Interviewer: The starting design is a nanobody against UPF0147 protein EF806_02545, from Euryarchaeota.

The target sequence is: MMSTKEETIRECVDIIEKIIADASVPKNIRRVVGEVRSNILDESKDIPMRATMAISLLEEISSDSNMPLPTRTKIWEVISLLETISVD

The nanobody starts as: DVQLVESGGGLVQPGGSLRLSCAASGRTFSHVVDGWFRQAPGKEREFVVAIYSQGRRLDAVSLEGRFTISRDNAKNTVYLQINSLRPEDTAVYYCASRVFGRPGSGGGRSIHEYWGQGTLVTVSS

Modelled complex:
Amino acid sequence: MMSTKEETIRECVDIIEKIIADASVPKNIRRVVGEVRSNILDESKDIPMRATMAISLLEEISSDSNMPLPTRTKIWEVISLLETISVD
Amino acid sequence: DVQLVESGGGLVQPGGSLRLSCAASGRTFSHVVDGWFRQAPGKEREFVVAIYSQGRRLDAVSLEGRFTISRDNAKNTVYLQINSLRPEDTAVYYCASRVFGRPGSGGGRSIHEYWGQGTLVTVSS
Repeated sequence: MMSTKEETIRECVDIIEKIIADASVPKNIRRVVGEVRSNILDESKDIPMRATMAISLLEEISSDSNMPLPTRTKIWEVISLLETISVD
Repeated sequence: DVQLVESGGGLVQPGGSLRLSCAASGRTFSHVVDGWFRQAPGKEREFVVAIYSQGRRLDAVSLEGRFTISRDNAKNTVYLQINSLRPEDTAVYYCASRVFGRPGSGGGRSIHEYWGQGTLVTVSS
């Protein structure tokens, strides 16, 4: 039985893995999103910390005004989910 | 049904300021990301600013903090404050909303994308 926060993490990872696997996404974005996955899955940190660190990384690439719109939408979905679990 | 209507565009001088409004209707989901995009003549539409469901904000780094998004829940309206206007800010500005539904029984969230029709901002010396 998973908590709501654990379900949210799984949902984020699923979206992230789709971004990583999509060759049409720029390589620098896929690399940073891979780092995000590692941070979200790092059980040595509590969930709000993982979420906060992941949001910071995603915002760094999201500040590029020319990110492809489909990629931006997926990243926005992930940030929105992480925001709900970043508070403690 | 969600509708977004922008207003507040017009002709301004370099160095001036302008506030754009985006009136939203029919939107009640709590999992929402609102944003502004712009498209200059002959260029691709580009991201300007976003505001997330919990109020976190992001602006494009190339805009040097001159663009600020805000949201008034009582009026169901999203705003864009544009300061220190430059000729290169001339563009059609679009309000955008992404509404993410609840996960379905088969997984995945519904994603509902809404765009306004745009409002023209012209910056001329």

How does it sit?

Designer: Every structure and binding effect here is computed, not measured. Numbering runs sequentially along each chain, without an antibody scheme. The nanobody lies against a mostly helical surface, with its V33, F37, F47, A50, Y52, R98 and F100 gathered around the target's W76. Its R56 and R109 form salt bridges with target E59 and E11 respectively, and its framework makes backbone hydrogen bonds with target S63 and S65.

Interviewer: Each candidate is compared with the parent sequence, the best design so far. Can Y52F, in CDR2, be regarded as beneficial?

Designer: Yes, it is predicted to be beneficial, and it is carried forward. Tyrosine lies against target W76, I79 and E83, while phenylalanine keeps W76 and I79. Removing the hydroxyl plausibly suits these hydrophobic neighbours. Binder R56 also gains a salt bridge with target E83, though Q54 loses its backbone hydrogen bond there.

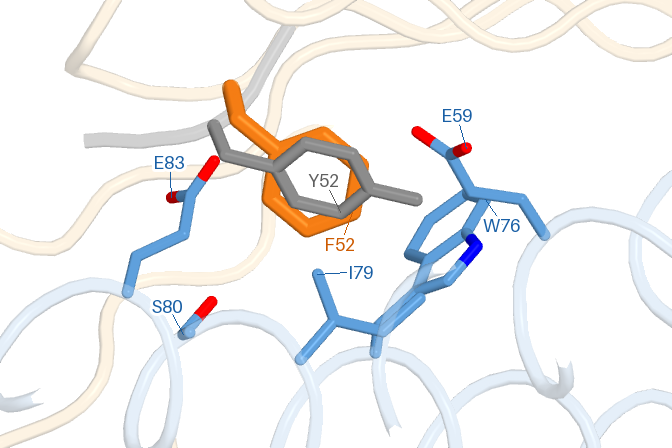
Y52F near target W76, I79 and E83, with the old side chain gray, the new one orange and target residues blue. The close-ups each come from a single predicted structure, whose polar contacts are dashed; the description keeps to bonds found in a majority of the models.

Interviewer: Summarise the binding consequence of Q54L, L58S and F100I together.

Designer: Greatly reduced predicted binding, so the parent stays. In the parent, Q54 meets target E83, L58 meets E59, and CDR3's F100 covers W76, E77 and S80. The candidate cannot be placed reliably on the target, so its contacts are unknown and no single substitution can be blamed.

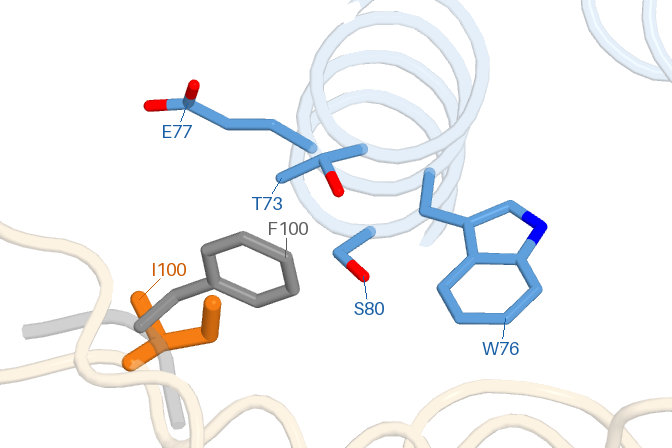
F100I near target W76, E77 and S80, with the variant laid onto the earlier design's pose.

Interviewer: Is I111V, in CDR3, better, worse or the same?

Designer: Better, by prediction, and it is kept. Isoleucine presses against target E77, whereas valine only grazes T73 and E77. Less hydrophobic bulk beside a charged residue may help, but the contacts don't clearly explain the gain.

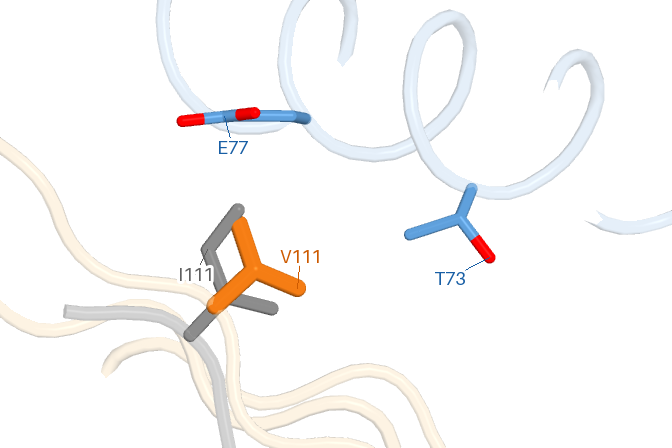
I111V beside target T73 and E77.

Interviewer: How do H31T, R98L and H112P look together?

Designer: Promising: predicted binding improves, and all three join the parent sequence. In CDR3, L98 gives up arginine's hydrogen bond to target T73 but rests against T73, W76 and E77. P112 reaches target L69 and T73, where histidine had no lasting contact, and binder V111 now meets L69 too. Position 31, in CDR1, stays uninvolved. Broader nonpolar packing is a plausible cause, though the credit belongs to the group.

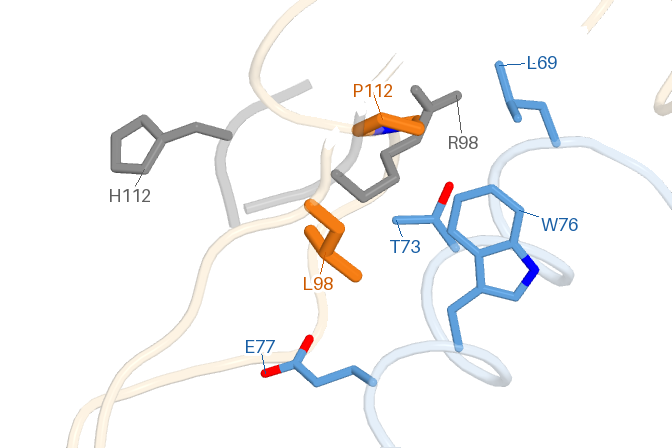
R98L and H112P against target L69, T73, W76 and E77.

Interviewer: Does S53P with P103R weaken the interaction?

Designer: Yes, the modelled interaction weakens, and both are dropped. In CDR2, S53 has no persistent contact, and proline merely brushes target S80. CDR3 position 103 engages nothing either way. The contacts leave this unexplained, although adding or removing proline can change a loop's shape.

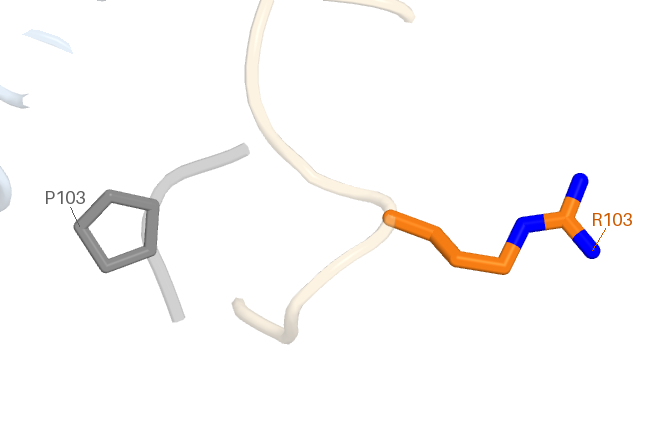
P103R, with the old binder laid onto the new pose and no target residue close enough to draw.

Interviewer: Can G108P, R109Y and S110V, all in CDR3, be regarded as beneficial?

Designer: No, they are predicted to be strongly detrimental and are discarded. G108's backbone hydrogen bond and R109's salt bridge, both with target E77, disappear, as does S110's contact with P70. Tyrosine lies against target E11 and E77 instead. Binder V111 and P112 also lose L69, suggesting that the whole stretch is disturbed.

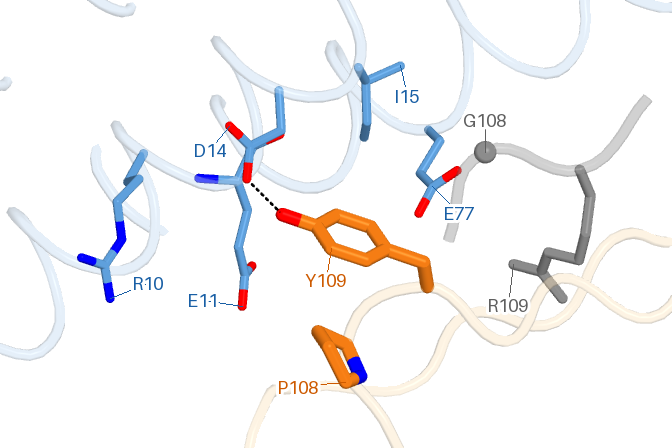
R109Y and G108P with target E11, I15 and E77, the old binder laid onto the new pose.

Interviewer: Summarise the consequence of G106S.

Designer: Essentially unaltered predicted binding, so the parent stands. Glycine and serine both just skim target E77, and this CDR3 position seems to contribute little.

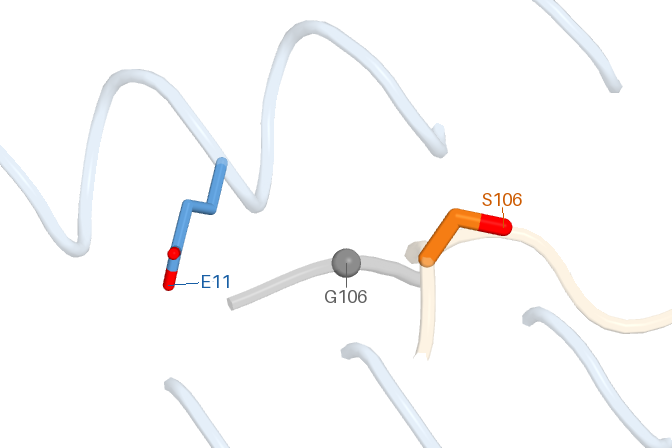
G106S with target E11.

Interviewer: Is Q54G better, worse or the same?

Designer: About the same in the prediction, and it is not adopted. Glutamine's contact with target E83 is already faint, so losing it with glycine apparently costs little.

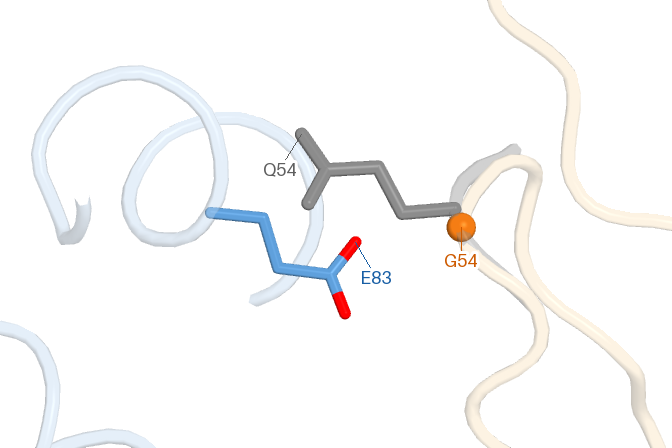
Q54G near target E83.

Interviewer: How does S53P look with R109Y?

Designer: Poor; computed binding deteriorates, and the parent remains. P53 only grazes target S80 and E83. Y109 stays against target E77 but cannot replace arginine's salt bridge. Either could be responsible, and both have appeared in earlier unfavourable combinations.

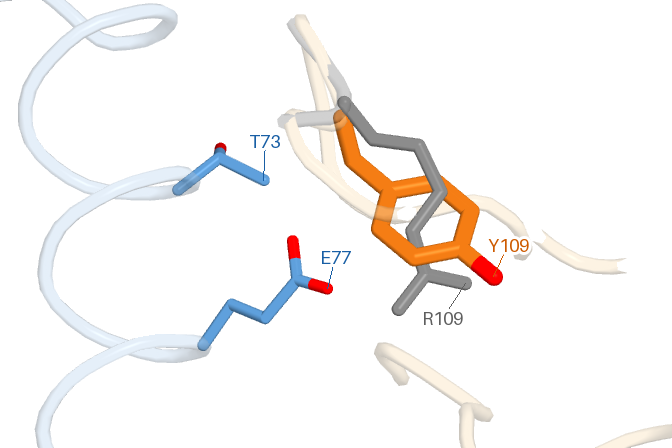
R109Y beside target T73 and E77.

Interviewer: Does V33T, in CDR1, weaken the interaction?

Designer: Yes, it is predicted to, so valine stays. Threonine keeps the contact with target W76 and adds a hydrogen bond to S80. Binder residues 53, 54 and 56 gain backbone hydrogen bonds to target E83, while R56 loses its salt bridge there. That loss, or a hydroxyl replacing a methyl beside the tryptophan, may outweigh the new bonds.

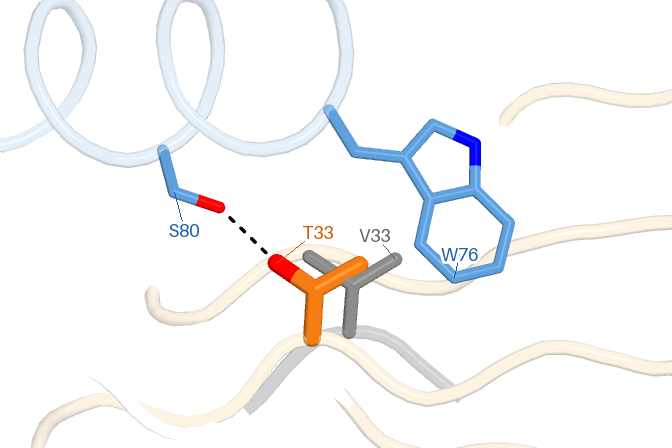
V33T beside target W76 and S80.

Interviewer: Can G104R, in CDR3, be regarded as beneficial?

Designer: No, it is predicted to be inconsequential and is left out. Arginine forms a salt bridge with target E77 where glycine had no stable contact. However, binder L98 loses W76 and G108 loses its hydrogen bond to E77, so gains and losses may cancel.

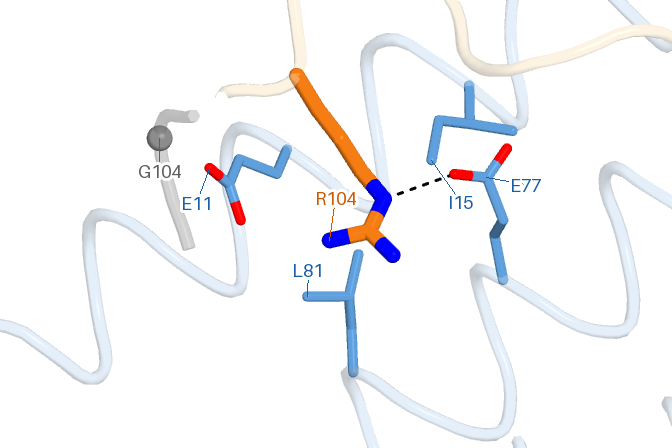
G104R with target E11, E77 and L81, the old binder laid onto the new pose.

Interviewer: Summarise the consequence of F100I with G101R.

Designer: Enhanced predicted binding, and both are carried forward. In this parent F100 reaches only target S80, while isoleucine contacts both E77 and S80, perhaps fitting the helix surface more closely. Position 101 holds no contact before or after, but its contribution cannot be separated. F100I's earlier appearance in an unfavourable group evidently said little about it alone.

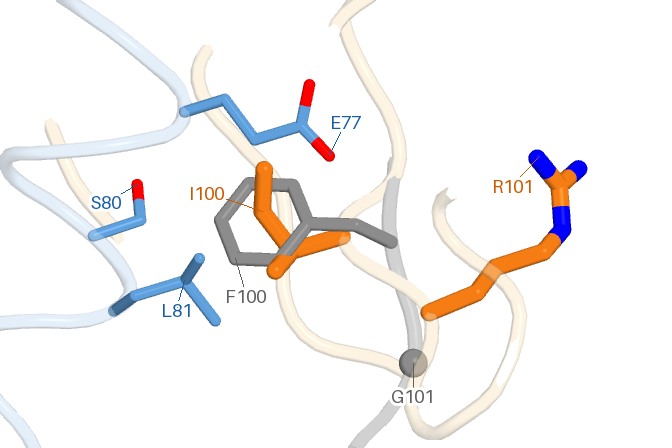
F100I and G101R near target E77, S80 and L81.

Interviewer: Is S110V alone better, worse or the same?

Designer: Much worse, by prediction, so serine stays. S110 nestles against target P70 and hydrogen-bonds to K74, and valine does neither. Binder G107 also loses its backbone hydrogen bond to target K18, L98 loses E77, and L58 loses S62. A small polar residue here probably helps seat the loop.

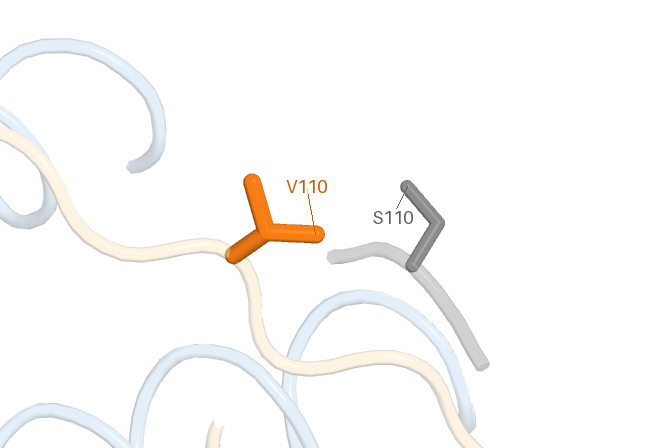
S110V, with the old binder laid onto the new pose and no target residue near enough to show.

Interviewer: How do G35L, R109H and S110V look together?

Designer: Poor; predicted binding deteriorates, and none is kept. In CDR1, L35 meets target W76 more fully than glycine does, but binder V33 and A50 lose W76, suggesting crowding. H109 contacts target T73 in place of the E77 salt bridge. V110 retains P70 this time but lacks the bond to K74. A new salt bridge from binder R102 to target E11 apparently cannot compensate.

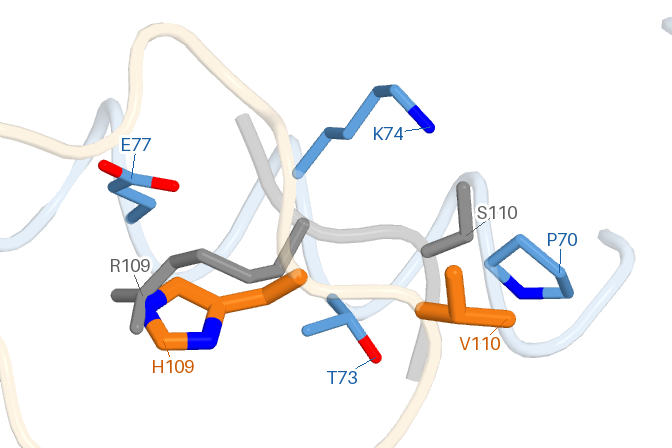
S110V and R109H near target P70, T73, K74 and E77.

Interviewer: Does combining G108A, R109Y and V111L weaken the interaction?

Designer: No, the modelled interaction is essentially unaffected, and the parent is retained. A108 loses glycine's faint contacts, Y109 only skims the target, and L111 keeps valine's contact with L69. R109's salt bridge with target E77 goes, as do the hydrogen bonds to K18 and K74. Possibly in compensation, binder R102 pairs with target E11, S105 makes a backbone hydrogen bond to E77, and P112 reaches W76. So R109 appears replaceable in some settings.

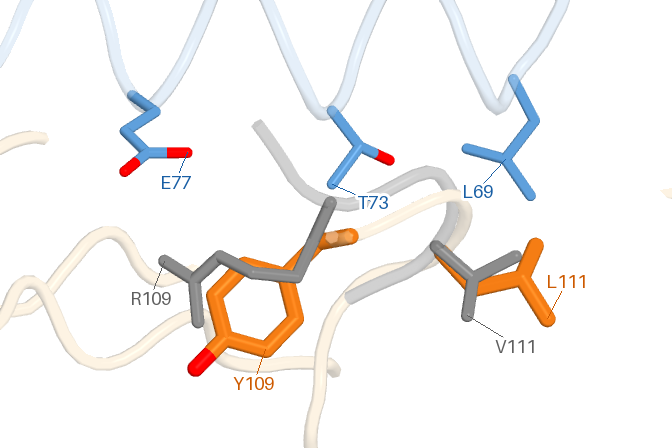
R109Y and V111L near target L69, T73 and E77.

Interviewer: Can Q54L, S110V and P112S be regarded as beneficial?

Designer: No, the prediction is strongly detrimental, and they are set aside. L54 sits more firmly against target E83 than glutamine does, but V110 loses P70 and K74, and S112 loses L69 and T73. Binder R102 and R109 gain salt bridges with target E11 without rescuing the candidate. S110V causes a large drop alone, so it may account for much of this.

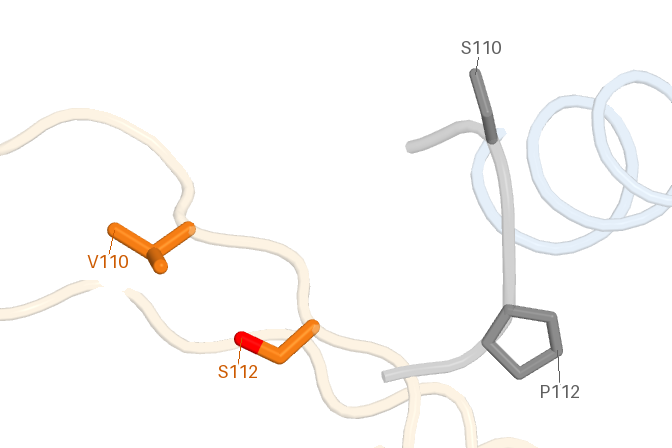
S110V and P112S, with the old binder laid onto the new pose and no target residue within drawing range.

Interviewer: Summarise the consequence of R56K with G106I.

Designer: Essentially unaltered predicted binding, so the parent stands. Lysine keeps the salt bridge with target E59 and reaches I79, but gives up I55 and E83. I106, like glycine, only brushes target K18. Binder I100 gains target L81, and R101 bonds with T8 and E11, which may offset the losses.

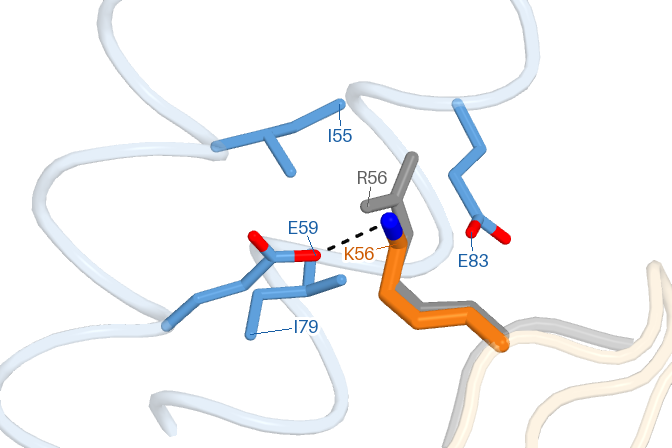
R56K among target I55, E59, I79 and E83.

Interviewer: Which design comes out best overall?

Designer: The one carrying H31T, Y52F, R98L, F100I, G101R, I111V and H112P. It is predicted to bind far better than the start, with a confidently modelled interface.

Its sequence is: DVQLVESGGGLVQPGGSLRLSCAASGRTFSTVVDGWFRQAPGKEREFVVAIFSQGRRLDAVSLEGRFTISRDNAKNTVYLQINSLRPEDTAVYYCASLVIRRPGSGGGRSVPEYWGQGTLVTVSS

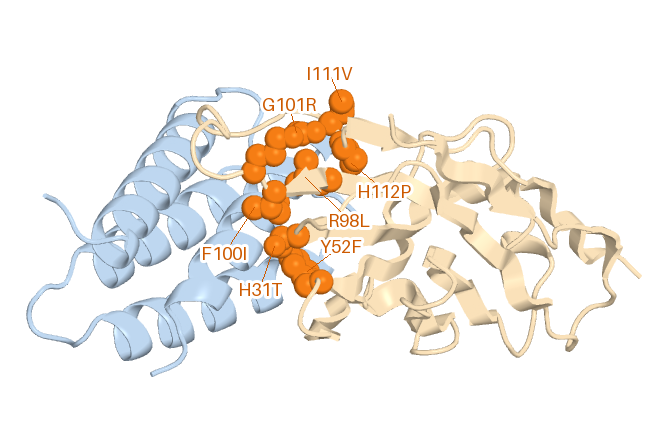
The whole final complex, with the target pale blue, the binder pale orange and side chains that differ from the start as orange spheres.

Interviewer: What does this target want from a binder?

Designer: The predictions favor a nonpolar cradle for target W76, built from binder V33, F37, F47, A50, F52 and L98. Binder V111, P112 and W115 extend that surface over target L69, and I100 lies along E77 and S80. Single substitutions support valine at 33, phenylalanine at 52 and valine at 111, while L98, I100 and P112 are supported only in combination.

Around that core, the predictions favor a small polar serine at 110 beside target P70 and K74, and a positive side chain at 56 facing E59. R109 pairs with target E77, though other contacts can apparently stand in for it. Positions 54 and 106 look tolerant of the small residues tried.

Above all, they argue against valine at 110, and also against threonine at 33. Proline at 53 and leucine at 35 are suspect, although neither is tested alone. Extra hydrogen bonds or salt bridges bring no assured gain in predicted binding when existing contacts are lost along the way.